Researcher: The target is a SnoaL-like domain protein from Alphaproteobacteria: MTASNLATVTDTQPVIEQLLRLFEAGDPALMGLIAADIDFRIDHYRDSAGVDISWQQATDIEGFGVILSRLGPEVFPQGTKIVGLNSQDLGDGWYNTRFHQRYHYAVRDRMVESVTFILSHQADGKIDYFRETVTTVNDI

The starting design is a 65-residue minibinder: REAMIRRIAASFNFFQALIRRFLRRLLRRAAASGDDNALEIVEQLAYSAKHDAAIRRIFERLARR

Folding the sequences together gives this model.
């Protein structure tokens, strides 16, 4: 009874927020939160003109892994720091998350803060739908 | 804050009634929370749905619940 309750409390955090914390940590355990058939895309709207992101979409975990391997050197050569995470529960495993980060942005070769929004779906402890929209990237 | 809520609500006029109902439900919840980040989340959801038919289909399913 007690162990079950502790696991429930620890596991009530949206999977998307767990994923983003593991991403911040550079922890390969994040792959355990990804569904085999994940439908994944990162898009840039507002303030992202001129950045080619056509490579940032995938329809399975193998394709997700390829994208992840490019994100390090091509976007986050020094990793990232989460400044804020805020999620809204939309029902039935759907969440929208405001993802606020600070990092050295390889494209501009300088420190930036970004705010992005991620629409995600979770089932059975894994993300099977992920759409991130990058809305602002400001030099700091 | 009221001006921001009114602006976000006005942006819902783009959508079919089913999706508008869903977004209004989310907006009421976000407004009651007192958290401006929650309002921003709803605003961006509307923006995403405006530009992506697959997202609109997701919202239609959620609205029918």
């Amino acid at each position: 009874m007690t162990a079950s309750n502790l696991a429930t409390v620890t596991d009530t955090q949206p999977v998307i927020e767990q994923l983003l914390r593991l991403f911040e940590a550079g922890d390969p355990a994040l792959m355990g939160l990804i569904a085999a058939d994940i439908d994944f895309r990162i898009d840039h709207y507002r303030d992202s003109a001129g950045v080619d992101i056509s490579w940032q979409q995938a329809t399975d975990i193998e394709g997700f892994g390829v994208i992840l391997s490019r994100l390090g050197p091509e976007v986050f050569p020094q990793g990232t720091k989460i400044v804020g995470l805020n999620s809204q529960d939309l029902g039935d495993g759907w969440y929208n998350t405001r993802f606020h980060q600070r990092y050295h942005y390889a494209v501009r070769d300088r420190m930036v803060e970004s705010v992005t929004f991620i629409l995600s779906h979770q089932a059975d402890g894994k993300i099977d739908y992920f759409r991130e929209t990058v809305t602002t990237v400001n030099d700091i | 804050r009221e001006a921001m809520i009114r602006r976000i609500a006005a942006s819902f006029n783009f959508f079919q009634a089913l999706i508008r109902r869903f977004l209004r439900r989310l907006l009421r919840r976000a407004a009651a929370s007192g958290d401006d980040n929650a309002l921003e989340i709803v605003e961006q959801l509307a923006y995403s749905a405006k530009h992506d038919a697959a997202i609109r289909r997701i919202f239609e399913r959620l609205a029918r619940r």

Where does it sit?

Modeller: The structures and outcomes here all come from computed models of the interface, not from measurements. The binder lies across the target's strands. Its helix 2 meets target Q88, D89 and L90, helix 3 covers target N86, N96, R98 and F117, and helix 4 rests against target W94, L119 and Y129. Each candidate is compared with the parent sequence, the best design so far.

Researcher: What happens with V42→Y and I55→M?

Modeller: The pair is predicted to be strongly deleterious. In the parent sequence, V42 on helix 3 grazes target Q88, and I55 on helix 4 rests on target L119. The candidate has no reliable bound arrangement, so its contacts cannot show which change is responsible.

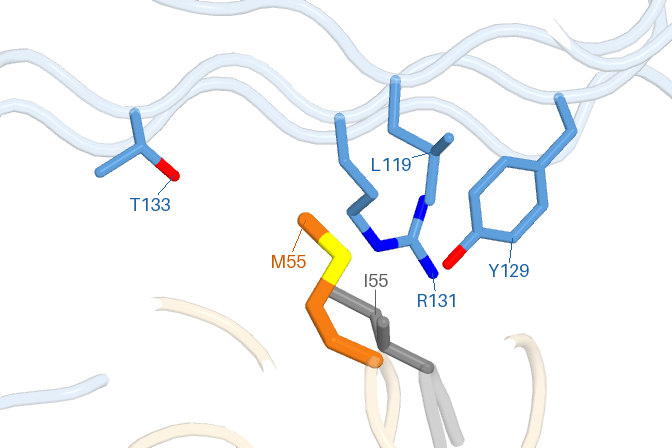
I55→M near target L119, Y129, R131 and T133, with the old side chain gray, the new one orange and target residues blue. Only one of the repeated predictions is pictured each time, with dashes for its possible hydrogen bonds; the text goes by what most predictions agree on, which may be fewer bonds.

Researcher: And R29→W with L62→A?

Modeller: This candidate is predicted to bind far worse. R29 on helix 2 normally hydrogen-bonds to the backbone of target D89, while L62 on helix 4 lies against target D92 and W94. A bulky ring and a shortened side chain could disrupt these contacts, but the binder's placement is uncertain.

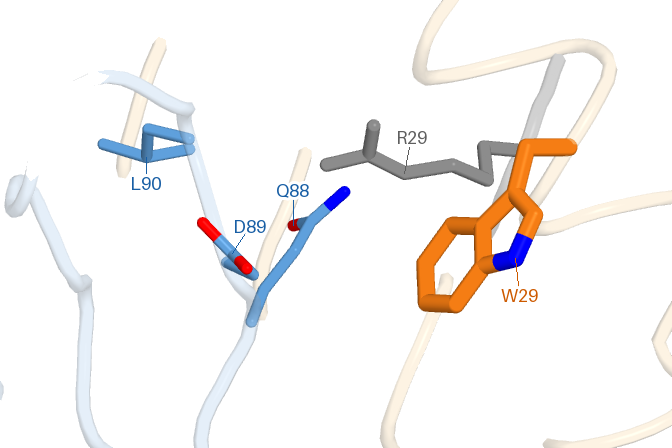
R29→W beside target Q88, D89 and L90.

Researcher: What about A3→E and L18→A?

Modeller: They are predicted to be neutral. These positions, on helices 1 and 2, make no lasting target contact before or after, which probably explains their tolerance.

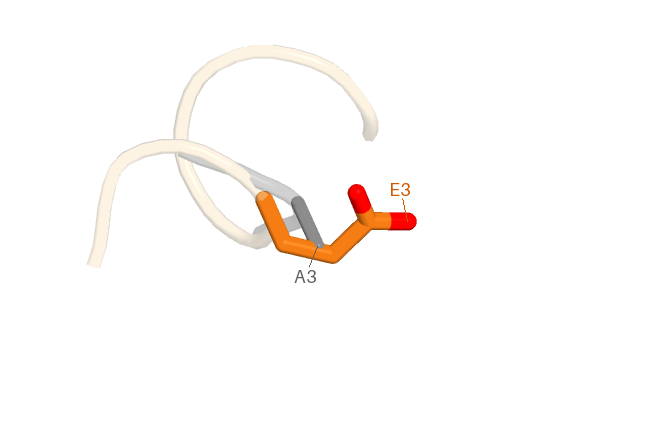
A3→E, with no target residue near enough to show.

Researcher: What does A30→F do on helix 2?

Modeller: Predicted binding is about the same, so the starting design stays. Phenylalanine leans on target Q88, which alanine only brushes, but binder L26 loses its contacts with that glutamine. Nearby hydrogen bonds also rearrange, and the gains and losses appear to cancel.

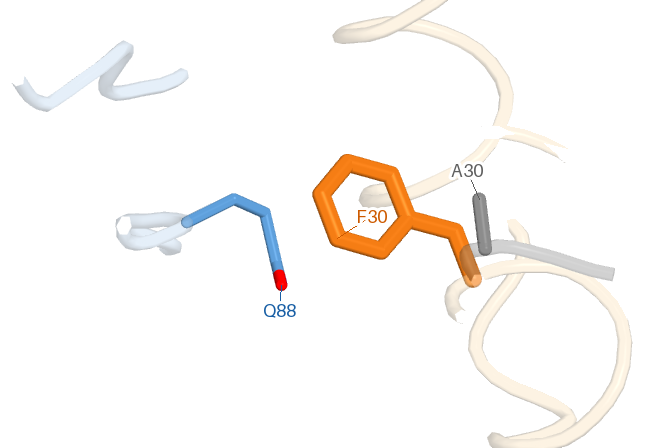
A30→F beside target Q88.

Researcher: And A38→D on helix 3?

Modeller: The predicted effect is large and positive, and this becomes the parent sequence. Alanine has no steady contact, whereas aspartate hydrogen-bonds to target N86. Binder D35 also bonds to that asparagine as binder N37 leaves it. Carboxylates are good hydrogen-bond acceptors, which plausibly suits the asparagine's amide.

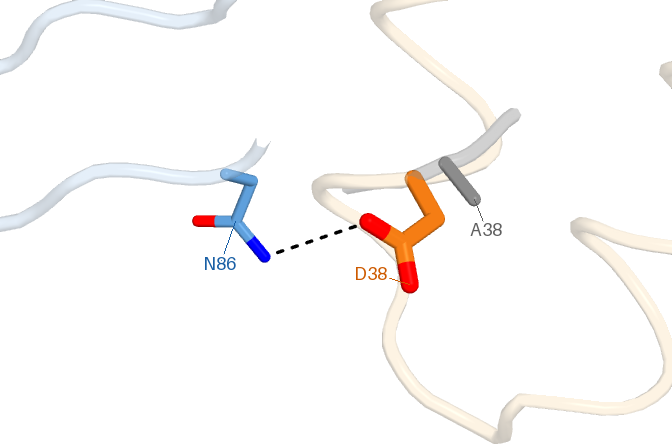
A38→D beside target N86.

Researcher: How do N37→D and E40→F fare?

Modeller: Together they are predicted to be strongly deleterious. Both original residues hold target R98 from helix 3, N37 by a hydrogen bond and E40 by a salt bridge. Phenylalanine cannot supply that bridge, a possible cause, though there is no dependable model of the complex.

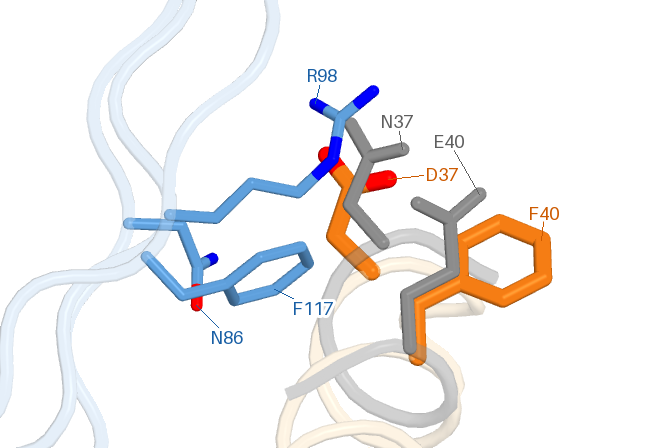
N37→D and E40→F near target N86, R98 and F117.

Researcher: What if N37→D comes with D38→G?

Modeller: That candidate is predicted to bind much worse. D37 forms a salt bridge with target R98, but G38 loses the hydrogen bond to target N86. That loss, or glycine's tendency to loosen a helix, may outweigh any benefit from the bridge.

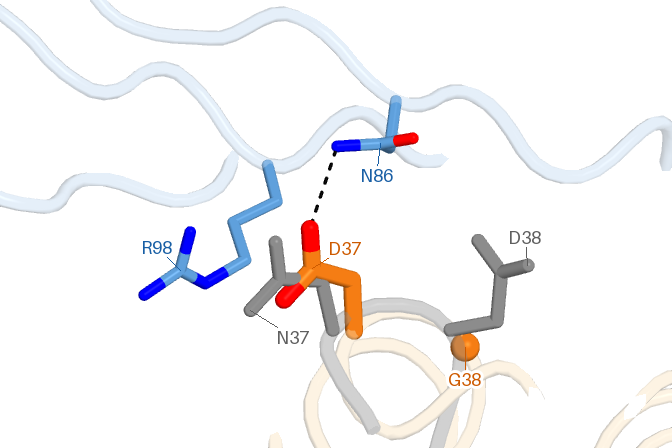
N37→D and D38→G near target N86 and R98.

Researcher: What about I41→T with I55→E?

Modeller: The predicted effect is negative. I41, on helix 3, nestles among target N86, S87, N96, R98 and F117, and the smaller threonine keeps only N96 and F117. E55 still touches target L119, but brings a charge to a hydrophobic neighbour. Either change could be costly.

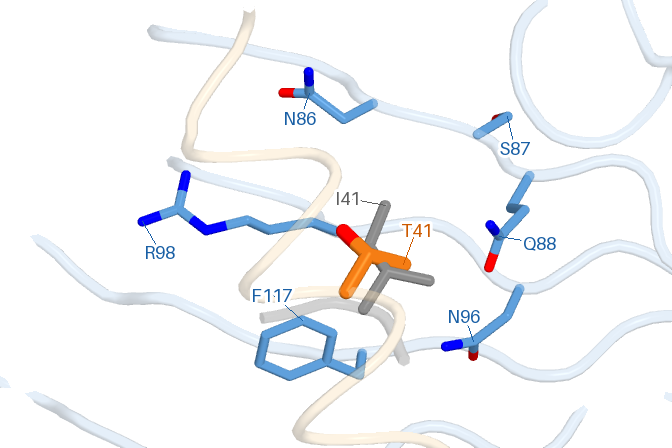
I41→T among target N86, S87, Q88, N96, R98 and F117.

Researcher: And D38→H alone?

Modeller: It is predicted to be deleterious. Histidine only skims target N86, S87 and Q88, losing aspartate's hydrogen bond. Binder N37 returns to target N86, apparently without compensating, which supports a specific role for the aspartate.

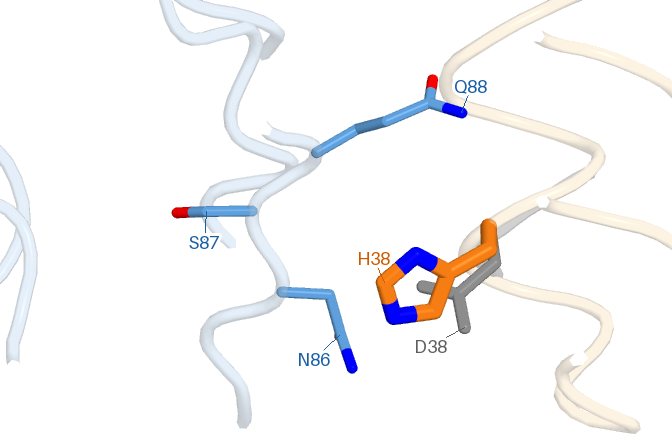
D38→H beside target N86, S87 and Q88.

Researcher: What comes of A30→S and N37→G?

Modeller: They have a large negative predicted effect. S30 gains a hydrogen bond to target Q88, but G37 all but lets go of target R98. Binder I41 also loses its contact with target S87 and its backbone hydrogen bond to target N96, suggesting that helix 3 is less well seated.

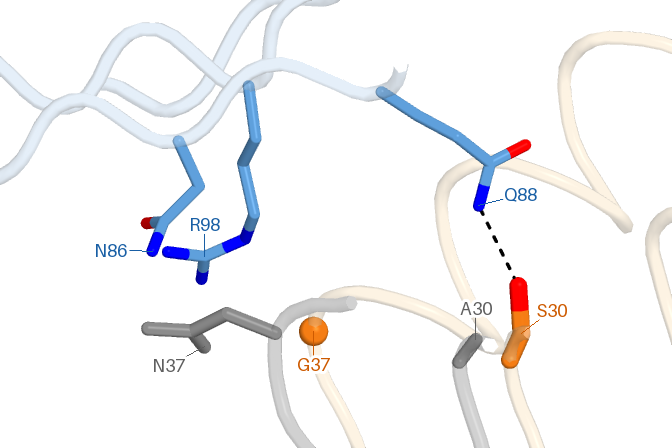
N37→G and A30→S near target N86, Q88 and R98.

Researcher: How about D38→S with L45→E?

Modeller: The pair is predicted to bind far worse, and the binder cannot be placed with confidence. It replaces the aspartate that bonds to target N86 and the helix 3 leucine that touches target L90 and N96. A carboxylate may be unwelcome beside that hydrophobic L90, but the two effects cannot be separated.

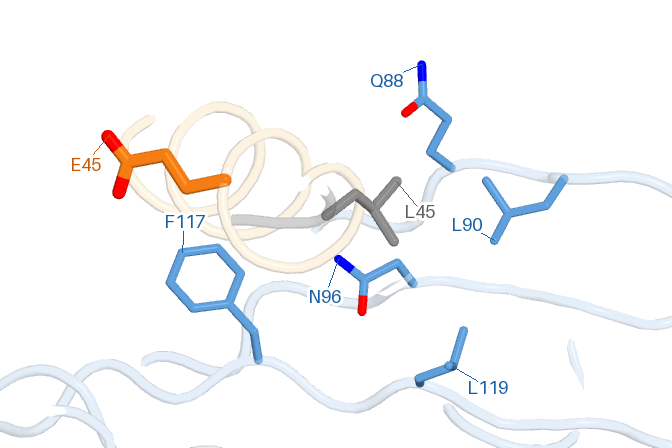
L45→E, overlaid on the parent sequence's pose, near target Q88, L90, N96, F117 and L119.

Researcher: And I41→T with L62→F?

Modeller: This is predicted to be strongly deleterious, with no trustworthy bound structure. Threonine again shrinks the central I41, while phenylalanine may fit poorly where L62 meets target L90, D92 and W94. Both candidates containing T41 fall behind, though neither isolates it.

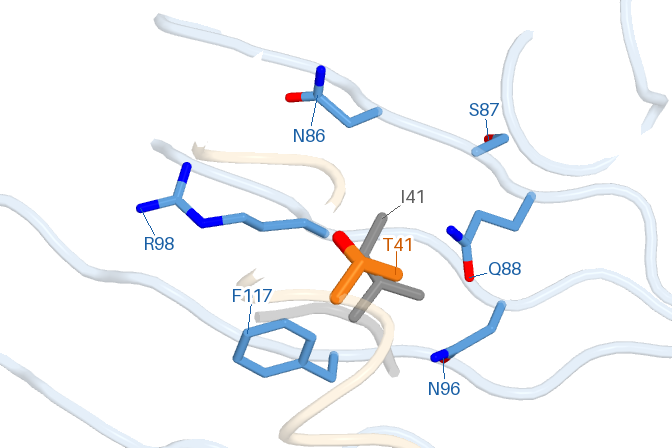
I41→T with target N86, S87, Q88, N96, R98 and F117 around it.

Researcher: What does E40→Y do by itself?

Modeller: Its predicted effect is strongly negative. Tyrosine keeps glutamate's contact with target F117 but loses both the packing and the salt bridge with target R98. The charge pairing therefore seems to matter more here than offering a ring to an aromatic neighbour.

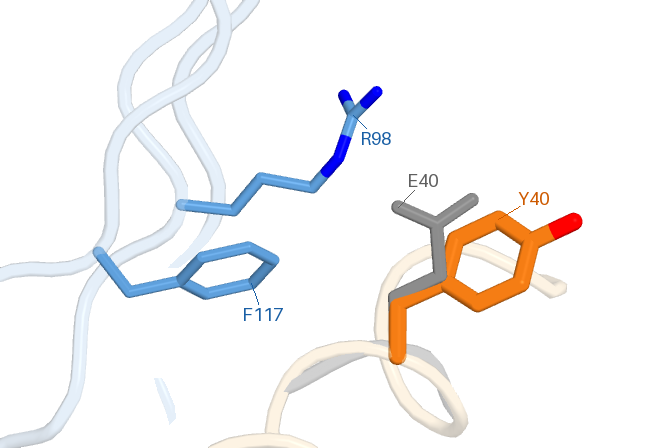
E40→Y beside target R98 and F117.

Researcher: What about D52→P and I58→L?

Modeller: The candidate is predicted to bind much worse. D52, in a loop, lightly touches target R131, and I58 on helix 4 sits against target W94. Proline restricts the backbone and leucine branches differently, but without a reliable complex the cause remains open.

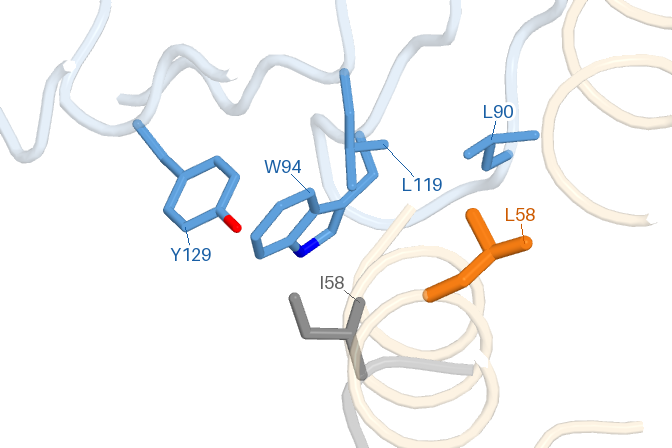
I58→L, overlaid on the parent sequence's pose, near target L90, W94, L119 and Y129.

Researcher: And R29→H with N37→D?

Modeller: These are predicted to be strongly deleterious. D37 again makes a salt bridge with target R98, while H29 loses arginine's hydrogen bond to the backbone of target D89. Histidine may simply be too short. The parent sequence still carries only A38→D.

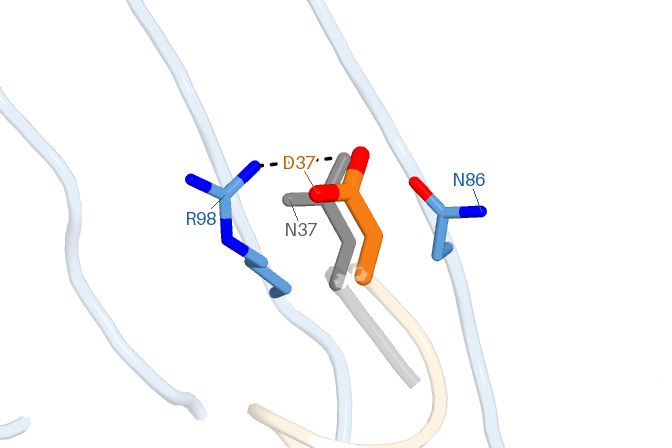
N37→D beside target N86 and R98.

Researcher: How do I19→L and A54→E fare?

Modeller: They are predicted to be beneficial, and both are carried forward. Position 19 on helix 2 has no lasting target contact either way. On helix 4, E54 reaches where alanine does not, forming a salt bridge with target R131 and a hydrogen bond with target Y129. Binder I58 and F59 also gain contacts with target Y129 and L119, respectively. Glutamate is the likelier contributor, although it is not tested alone.

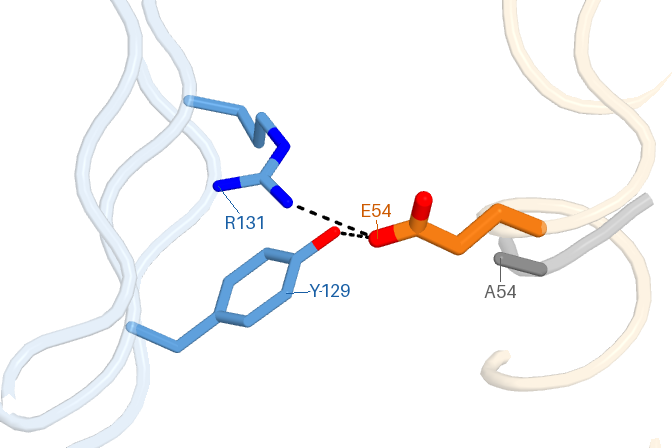
A54→E beside target Y129 and R131.

Researcher: What about L45→G and A53→P?

Modeller: This candidate is predicted to bind better and becomes the parent sequence. G45 gives up leucine's contact with target L90 and scarcely reaches target N96, while position 53, at the start of helix 4, still has no steady partner. Those contacts do not explain the gain. Elsewhere, binder I41 meets target Q88 and binder E54 adds a salt bridge to target R41, so the helices may settle differently.

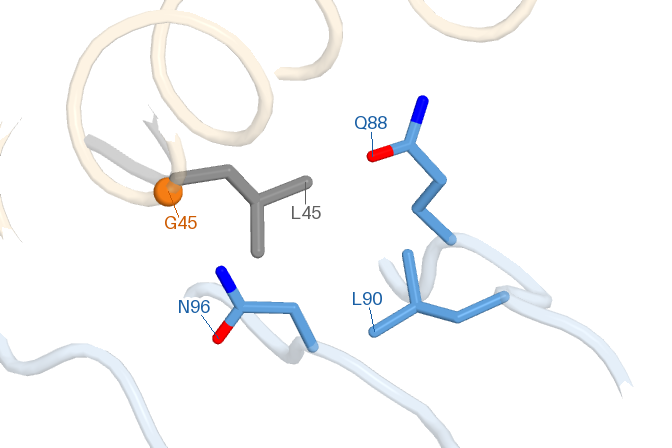
L45→G near target Q88, L90 and N96.

Researcher: And I58→F?

Modeller: The predicted effect is large and negative. Isoleucine lies against target W94 and Y129, whereas phenylalanine keeps only W94. Binder I55 also loses target L119, and binder L62 loses target D92, as though the larger ring displaces helix 4.

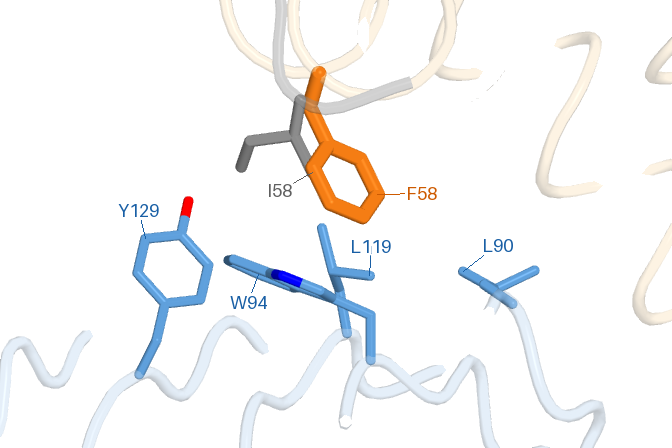
I58→F among target L90, W94, L119 and Y129.

Researcher: What happens with N37→D and F59→W?

Modeller: They are predicted to be neutral and are not kept. D37 swaps a hydrogen bond for a salt bridge with target R98, and W59 on helix 4 rests on target L90 just as phenylalanine does. This suggests that earlier candidates with N37→D suffer mainly from their other changes, although the parent sequence differs.

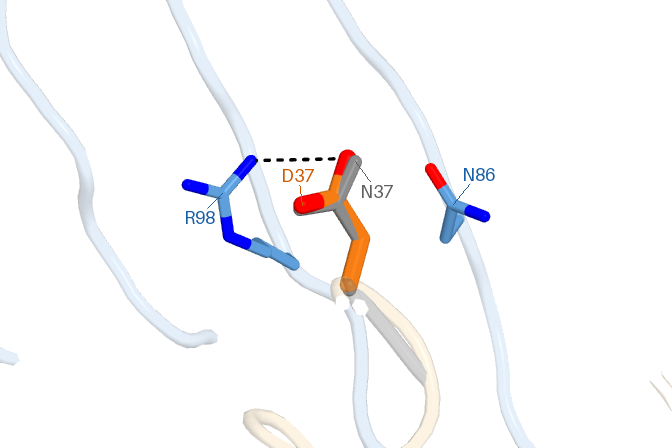
N37→D near target N86 and R98.

Researcher: Which design ranks highest overall?

Modeller: The one with I19→L, A38→D, L45→G, A53→P and A54→E: REAMIRRIAASFNFFQALLRRFLRRLLRRAAASGDDNDLEIVEQGAYSAKHDPEIRRIFERLARR

It is predicted to bind far better than the start, and its interface is modelled with confidence.

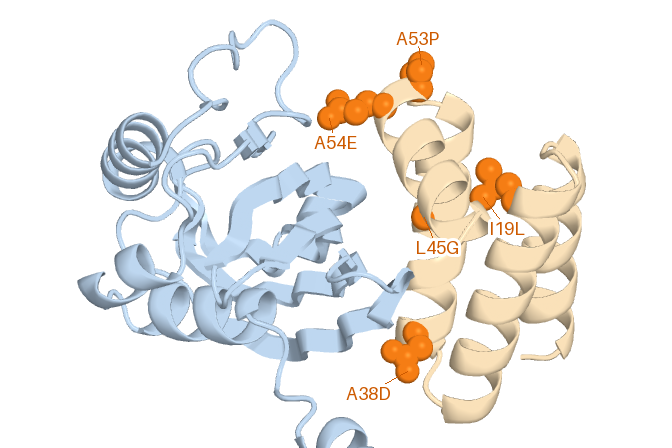
The final complex, with the target pale blue, the binder pale orange and side chains that differ from the start as orange spheres.

Researcher: So what does this target want from a binder?

Modeller: The predictions favor snug aliphatic packing bordered by well-placed polar groups. Single changes give the clearest support to aspartate at binder position 38 for target N86, glutamate at 40 for target R98, and isoleucine rather than phenylalanine at 58 for target W94 and Y129.

Paired changes more tentatively favor isoleucine at binder position 41 in the middle of the site, arginine at 29 for the target backbone, and glutamate at 54 for target R41, Y129 and R131. They also point to asparagine or aspartate at 37, and to keeping the aliphatic I55 and L62. Position 45 can do without a side chain, at least alongside P53.

The predictions disfavor aromatic replacements at binder positions 38, 40 and 58. With less certainty, they also argue against glycine at 37 or 38, threonine at 41, and negative charge at 45 or 55, next to the target's leucines.